The target is a bacterial molybdopterin synthase catalytic subunit: MTDLNALVAKIKKETDPDKVGMIVCHNGVVRGTTRAGEKAEFLEIDADWNAWREIIAEMRQAPGISAVEAHLFTGRRQVGDDVMLVAVAGDIRENVFPVFETTVNRLKKEAVRKKEGLSPVR

The starting binder is a nanobody, numbered sequentially along its chain: QVQLVEYGGGSVQAGGYLRLSCVASGSLFVLYTMGWYRQAPGKERELVASIDYRDRTNYADSVKGRFTISRDNAKNTVYLQMNSLKPEDTAVYYCAAKWPSSKEPDYWGQGTQVTVSS

Predicted starting complex, target first:
């Protein structure tokens, strides 16, 4: 079972504790409403895996970063289900926060494909 | 390793305009704060404009409203549009890249001359 605890445990096991001062995490979940305020029942999730891998590989090269871990739950996801997990570990927040924000934003915009299943209007 | 090359310098009359560009090589361009600095003879190098990874901009008071910095991450390029140029803008203009945790730029271009005549 993949969750944020699993990603954090992996990071702590596989990275140099002398180089890691923080781990920042994103736990994306299915919200019951769209950005436009419509009722949603589910998301269909897919990915451009080439883009996904390229983004993660690039972000791993950033100064002060020890790990970039991400997981995408594909297929149909119900309200409250996880969609995307991201964990970025590094030395100080001035290095980690920009990389974390850029990683989440690029994965969502360039690699993740989603389609909302809306509730019927009655 | 980031290499920076400036283009677009030259001579113009006061009131004119120029557009500088700086092409960066290397990875992670999207995360650098990009800046334009200038240095007139006998003066210290000063920040003219900067743009960070969130596209937040800062300008020296002397250029606000006249200069605009922008970036194109797909082309690894940062621009400086210089309008309403004054003789006081005459200087060598340098492109610089600063990692978010750095206090000073990590990489510099070779510079391009801008000359504004009366």
């Amino acid at each position: 079972m993949t969750d944020l605890n699993a990603l954090v445990a992996k990071i702590k096991k596989e990275t140099d504790p002398d180089k890691v001062g923080m781990i920042v995490c994103h736990n994306g979940v299915v919200r019951g409403t769209t950005r436009a305020g419509e009722k949603a029942e589910f998301l269909e999730i897919d990915a451009d895996w080439n883009a996904w891998r390229e983004i993660i590989a690039e972000m791993r090269q950033a100064p002060g970063i020890s790990a970039v871990e991400a997981h995408l739950f594909t297929g149909r996801r119900q309200v409250g289900d996880d969609v995307m997990l991201v964990a970025v570990a590094g030395d100080i927040r001035e290095n980690v926060f920009p990389v974390f924000e850029t990683t989440v934003n690029r994965l969502k915009k360039e690699a993740v494909r989603k389609k909302e299943g809306l509730s019927p209007v009655r | 390793q980031v290499q920076l090359v400036e283009y677009g310098g030259g001579s113009v009359q006061a009131g004119g305009y120029l557009r500088l560009s700086c092409v960066a090589s290397g990875s992670l361009f999207v995360l650098y704060t990009m800046g334009w600095y200038r240095q007139a003879p006998g003066k210290e190098r000063e920040l003219v404009a900067s743009i960070d990874y969130r596209d937040r901009t800062n300008y020296a008071d002397s250029v606000k409203g006249r200069f605009t910095i922008s970036r194109d991450n797909a082309k690894n390029t940062v621009y400086l549009q210089m309008n309403s140029l004054k003789p006081e803008d005459t200087a060598v203009y340098y492109c610089a890249a600063k990692w978010p945790s750095s206090k000073e730029p990590d990489y510099w271009g070779q510079g391009t001359q801008v000359t504004v005549s009366s």

The target site combines helical residues E58, M59, E94, N95, P98, V99, E101, T102 and R106 with loop residues A62, P63 and I92. The binder meets it with CDR1 (around positions 27–31), CDR2 (53–56) and CDR3 (99–101), and every edit is to the binder. All structures and outcomes here are computed, with no experiment behind them. Each variant is compared with the working design, the best so far.

What happens with L28->Q/R54->K/S101->D? L28 packs against target E58 and A62, R54 forms a salt bridge with target E101, and S101 touches target E94 and hydrogen-bonds to N95. The variant ranks far worse, with no reliable pose. Aspartate beside acidic E94 may be repelled, though any of the edits could be responsible.

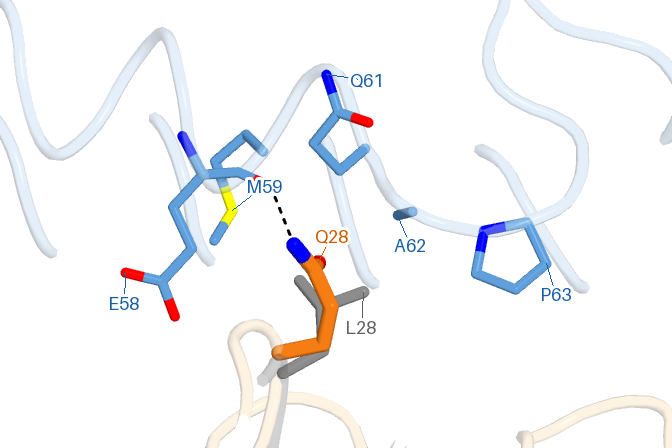
L28->Q near target E58 and A62, with the old side chain gray, the new one orange and target residues blue. The close-ups each come from a single predicted structure, whose polar contacts are dashed; only those that persist from model to model count as bonds in the text.

How about L28->A/Y53->I/S101->M? Alongside the L28 and S101 changes, this replaces a tyrosine that rests on target P98 and hydrogen-bonds to E101. Predicted affinity decreases sharply, and the binder cannot be placed with confidence. Shortening L28 while removing both hydroxyls may give up too much.

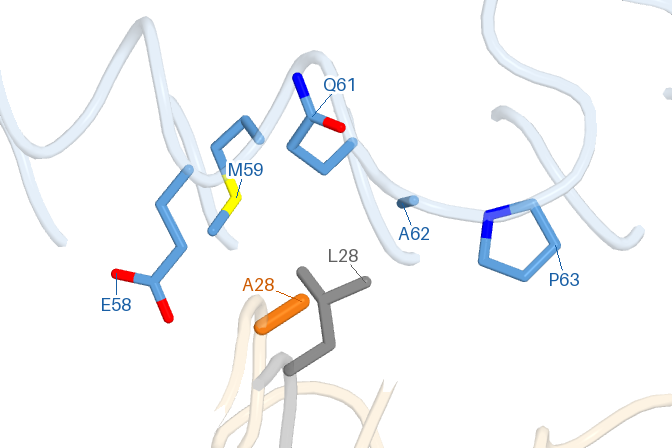
L28->A beside target E58, M59 and A62.

Is there room for Y53->W/P100->R? Both original rings lie against target P98. The pair is predicted to be severely damaging, leaving no dependable pose. Arginine is long, charged and flexible, plausibly a poor substitute for a compact proline on a nonpolar surface.

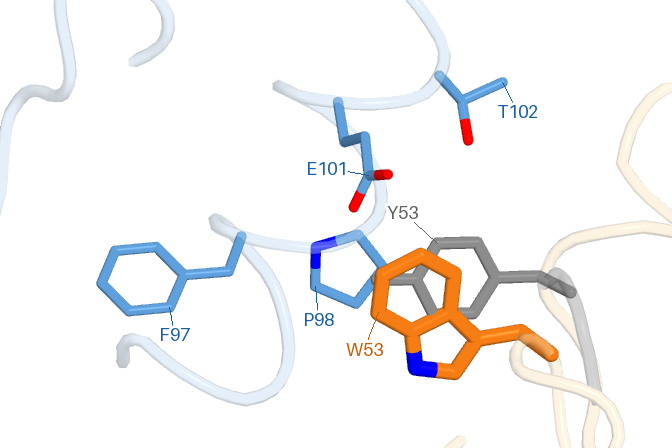
Y53->W near target P98 and E101.

What does L28->M do alone, where leucine touches target E58 and A62? The modelled interaction gets weaker. Methionine keeps those partners, reaches Q61 and adds a backbone hydrogen bond to E58, so the contacts do not explain the loss.

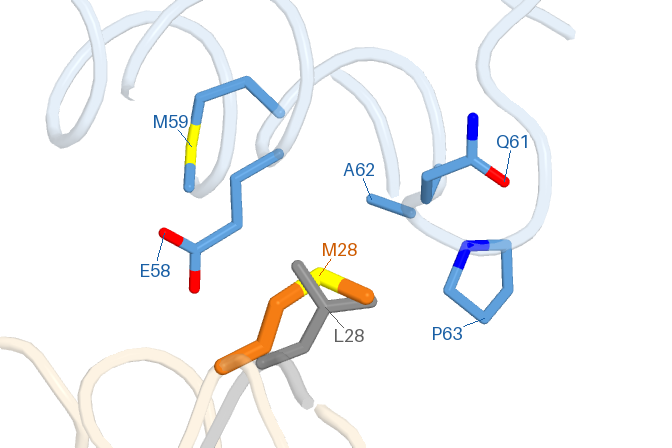
L28->M with target E58, Q61 and A62.

Where does L31->I/Y53->W/S101->V lead? L31 sits among target M59, P98, V99 and T102, while Y53 and S101 hydrogen-bond to target E101 and N95. This variant ranks worse. I31 touches only V99 and T102, although binder L28 picks up M59. W53 packs against P98 and E101, and V101 against E94, but both hydrogen bonds are gone, which may contribute.

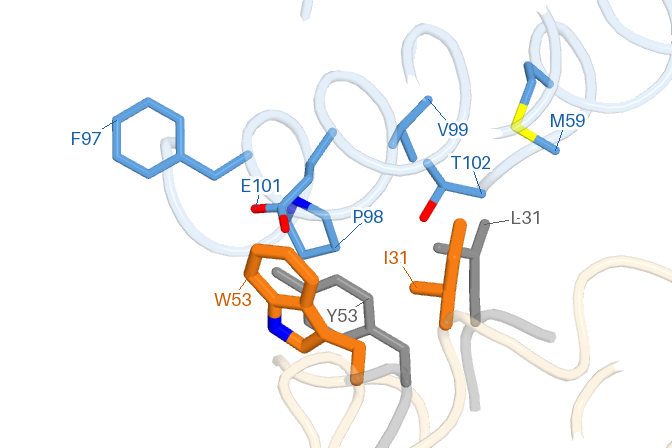
L31->I and Y53->W around target P98, V99, E101 and T102.

And Y53->W/R54->Y/S101->N, replacing the residues that bond to target E101 and N95? The modelled interaction gets much weaker, with no trustworthy pose. Neighboring large aromatics might crowd CDR2, and asparagine may not fit where serine did.

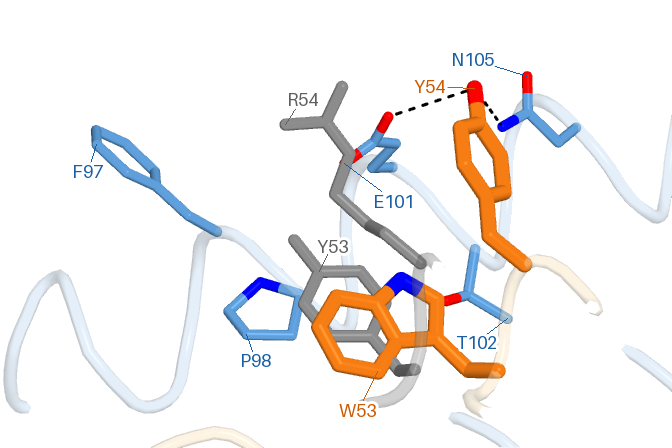
Y53->W and R54->Y near target P98, E101 and N105.

What if the same positions take Y53->W/R54->N/S101->T? The bonds to target E101 and N95 are again at stake. Predicted affinity decreases steeply, and the placement is uncertain. Neither a smaller residue at 54 nor a retained hydroxyl at 101 is enough in this combination.

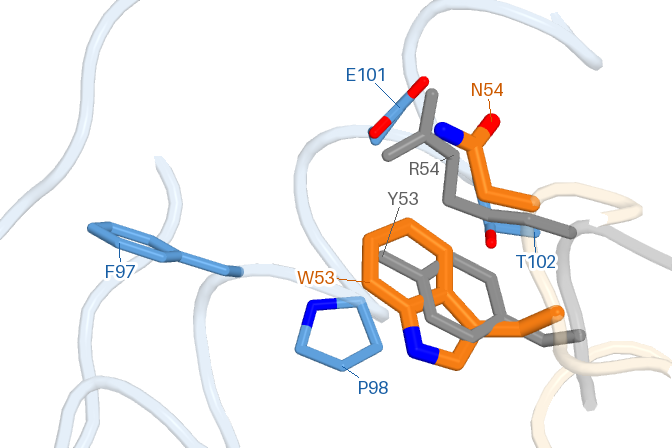
Y53->W and R54->N facing target P98 and E101.

How does L28->I/Y53->D/S101->W fare? The outgoing residues contact target E58 and A62, P98 and E101, and E94 and N95, respectively. It ranks far worse and yields no convincing complex. Aspartate may repel target E101, and tryptophan may overfill serine's space.

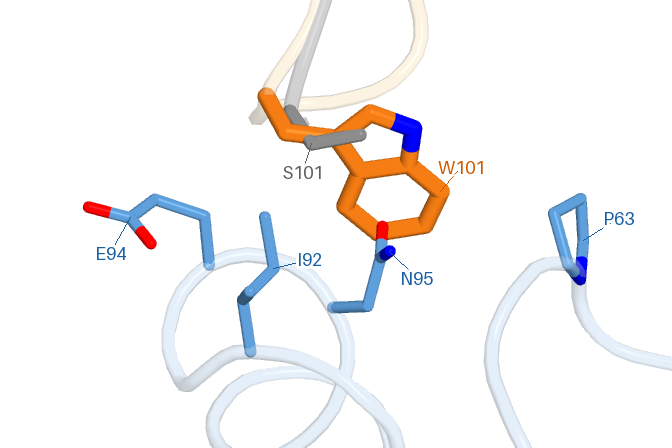
S101->W laid onto the earlier design's pose, near target I92, E94 and N95.

What comes of L31->I/Y53->M/R56->I? L31 covers the target patch from M59 to T102, Y53 engages P98 and E101, and R56 has no steady partner. Predicted affinity increases, and this becomes the working design. I31 packs against P98, V99 and T102, M53 keeps P98 without the hydrogen bond, and I56 makes no lasting contact. Binder L28 trades E58 for M59, and binder W99 gains target V99. A better nonpolar fit is plausible, but the edits share the credit.

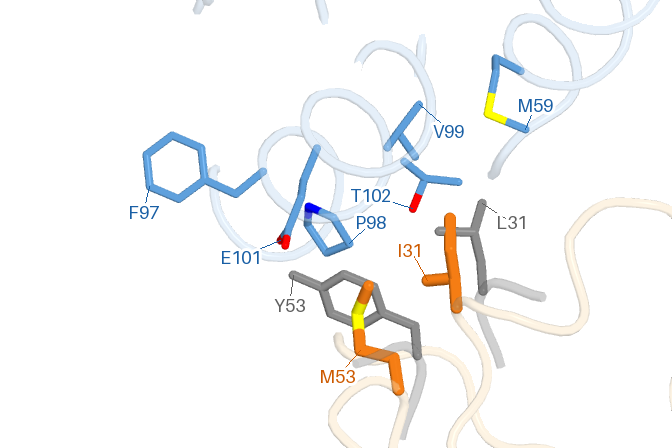
L31->I and Y53->M around target P98, V99, E101 and T102.

What does the reversal I31->L do, given isoleucine's hold on target P98, V99 and T102? The modelled interaction gets weaker. Leucine touches the same residues, but binder L28 leaves M59 for E58, where it packs and forms a backbone hydrogen bond. Isoleucine is thus preferred in this background, perhaps because its branching near the backbone seats CDR1 differently.

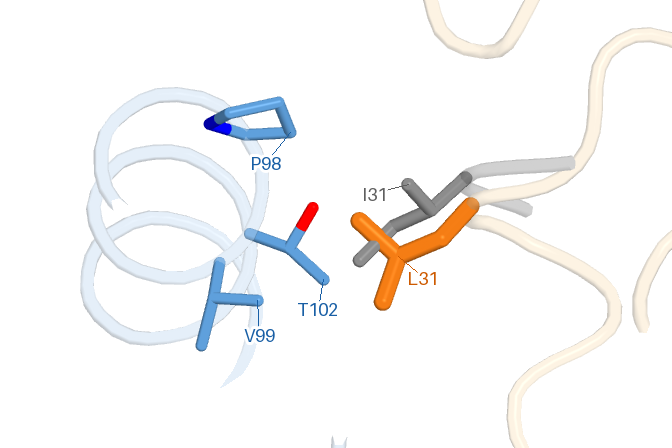
I31->L against target P98, V99 and T102.

What about V30->P/I31->L/M53->Y? V30 only grazes target T102, I31 covers P98, V99 and T102, and M53 rests on P98. The variant ranks worse. Tyrosine regains its hydrogen bond to E101 and L31 keeps isoleucine's partners, but P30 has no steady contact. Binder L28 loses M59 and W99 loses target V99, suggesting that the restored bond does not make up for poorer packing.

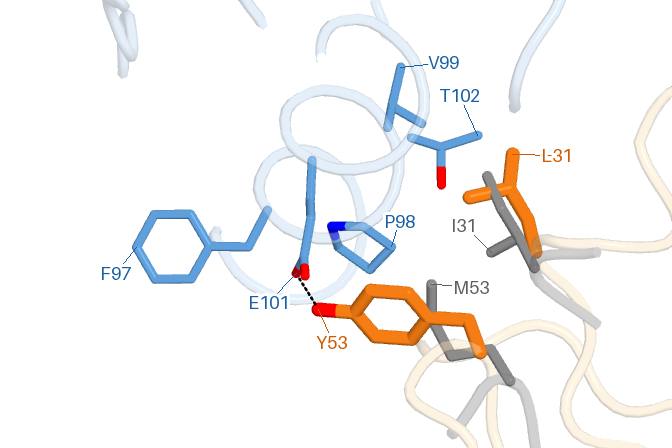
I31->L and M53->Y near target P98, V99, E101 and T102.

How does the interface take V30->S/M53->L/W99->L? V30 brushes target T102, M53 touches P98, and W99 spans A62, P63 and V99 while hydrogen-bonding to N95. The combination is predicted to be very damaging. S30 gains a hydrogen bond to R106 and L53 keeps P98, but L99 retains only P63, and binder I31 loses P98 and V99. Leucine has neither tryptophan's breadth nor its ring NH, a likely cause of the decline.

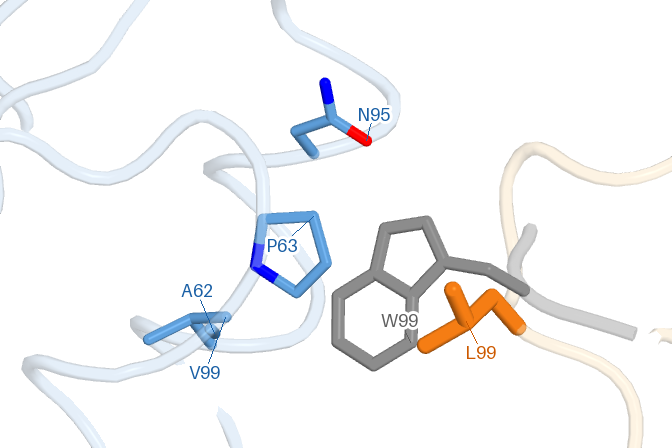
W99->L among target A62, P63, N95 and V99.

What follows from R54->Q/S101->D, where arginine pairs with target E101 and serine bonds to N95? Predicted affinity decreases greatly, and no pose is credible. Removing a positive charge while adding a negative one may suit this acidic stretch poorly.

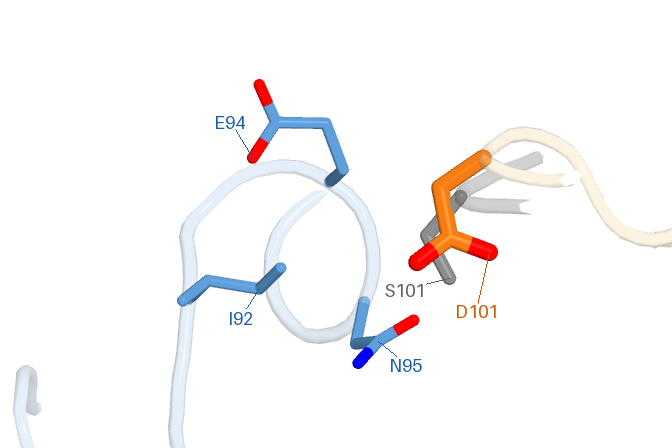
S101->D beside target I92, E94 and N95.

Can the binder take S27->M/W99->L/S101->I? S27 touches target E58, W99 covers A62, P63 and V99, and both W99 and S101 bond to N95. The variant ranks far worse, with its placement unresolved. Neither new CDR3 side chain can hydrogen-bond, which probably matters.

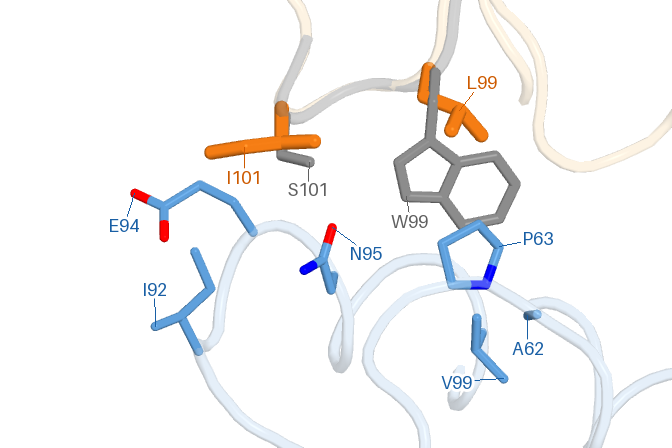
W99->L and S101->I near target P63, E94, N95 and V99.

What of L28->V/M53->L, with L28 on target M59 and A62 and M53 on P98? The modelled interaction gets weaker. V28 keeps its partners and adds packing and a backbone hydrogen bond with E58, L53 stays on P98, and binder S27 swaps E58 for a hydrogen bond to Q61. These contacts offer no clear explanation.

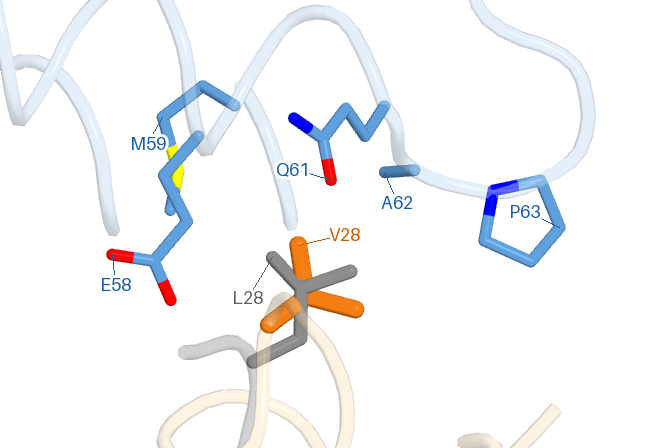
L28->V with target E58, M59 and A62.

What does L28->M/V30->E bring? L28 lies against target M59 and A62, and V30 scarcely reaches T102. The pair is predicted to be advantageous and is carried forward. M28 packs against E58, M59 and A62 with a backbone hydrogen bond to E58, while E30 settles against T102. Target R106 might attract the glutamate, though no salt bridge appears. Since L28->M alone ranked worse earlier, the gain may depend on E30 or on the edits adopted in between.

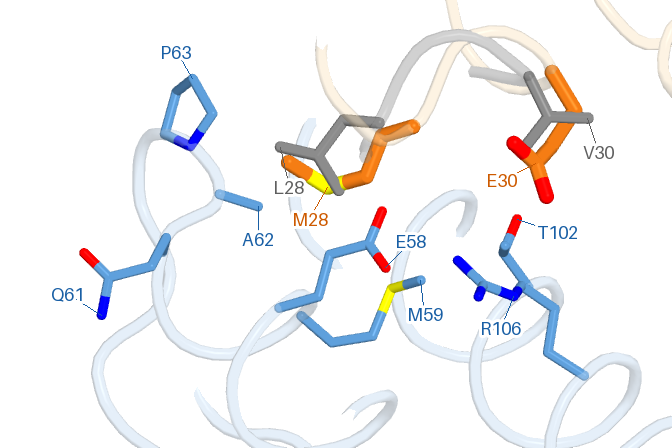
L28->M and V30->E near target E58, M59, A62, T102 and R106.

And R54->H, at the salt bridge to target E101? Predicted affinity increases, and the edit is kept. Histidine both hydrogen-bonds to E101 and packs against it, perhaps fitting more snugly than flexible arginine. A salt bridge is therefore dispensable here. The earlier replacements of R54 all came with S101 edits, so they could not show this.

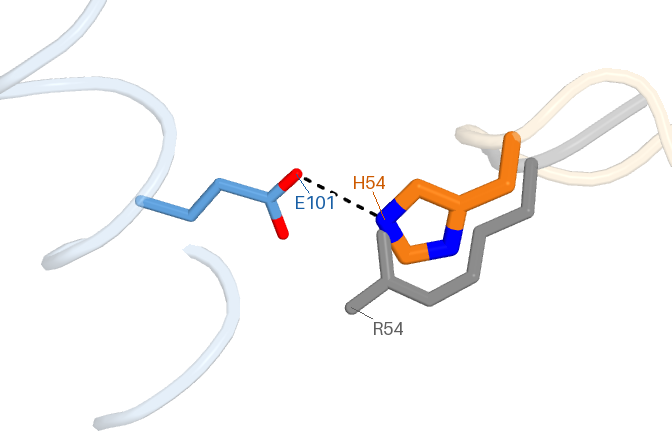
R54->H beside target E101.

The best design carries L28->M/V30->E/L31->I/Y53->M/R54->H/R56->I, has a confidently predicted interface and ranks far better than the start: QVQLVEYGGGSVQAGGYLRLSCVASGSMFEIYTMGWYRQAPGKERELVASIDMHDITNYADSVKGRFTISRDNAKNTVYLQMNSLKPEDTAVYYCAAKWPSSKEPDYWGQGTQVTVSS

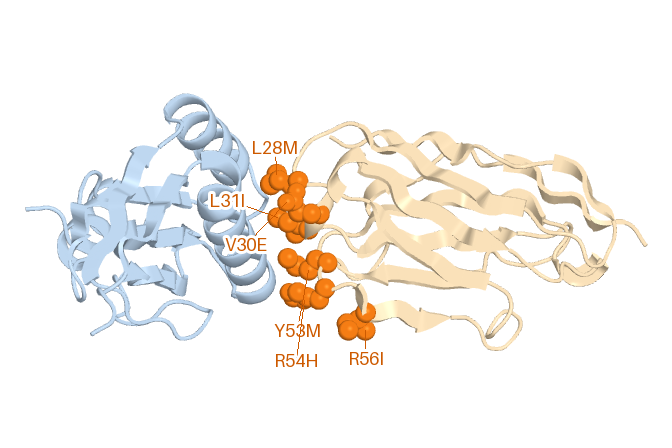
The final complex, with the target pale blue, the binder pale orange and side chains that differ from the start as orange spheres.

What, then, does this target want? The predictions favor nonpolar cover over target P98, V99 and T102, supplied by binder I31, M53 and P100, with isoleucine preferred to leucine at 31. They favor M28 across target E58, M59 and A62 when accompanied by E30 on T102, and histidine over arginine at 54, facing target E101. In CDR3 they favor keeping the broad W99 on target A62, P63 and V99, with both it and the small S101 hydrogen-bonding to N95.

The predictions discourage shrinking W99, replacing S101, putting tryptophan at 53 or placing acids near target E94 and E101, although these were only tried alongside other edits. An extra hydrogen bond is no guarantee either, since several variants gain one and still rank worse.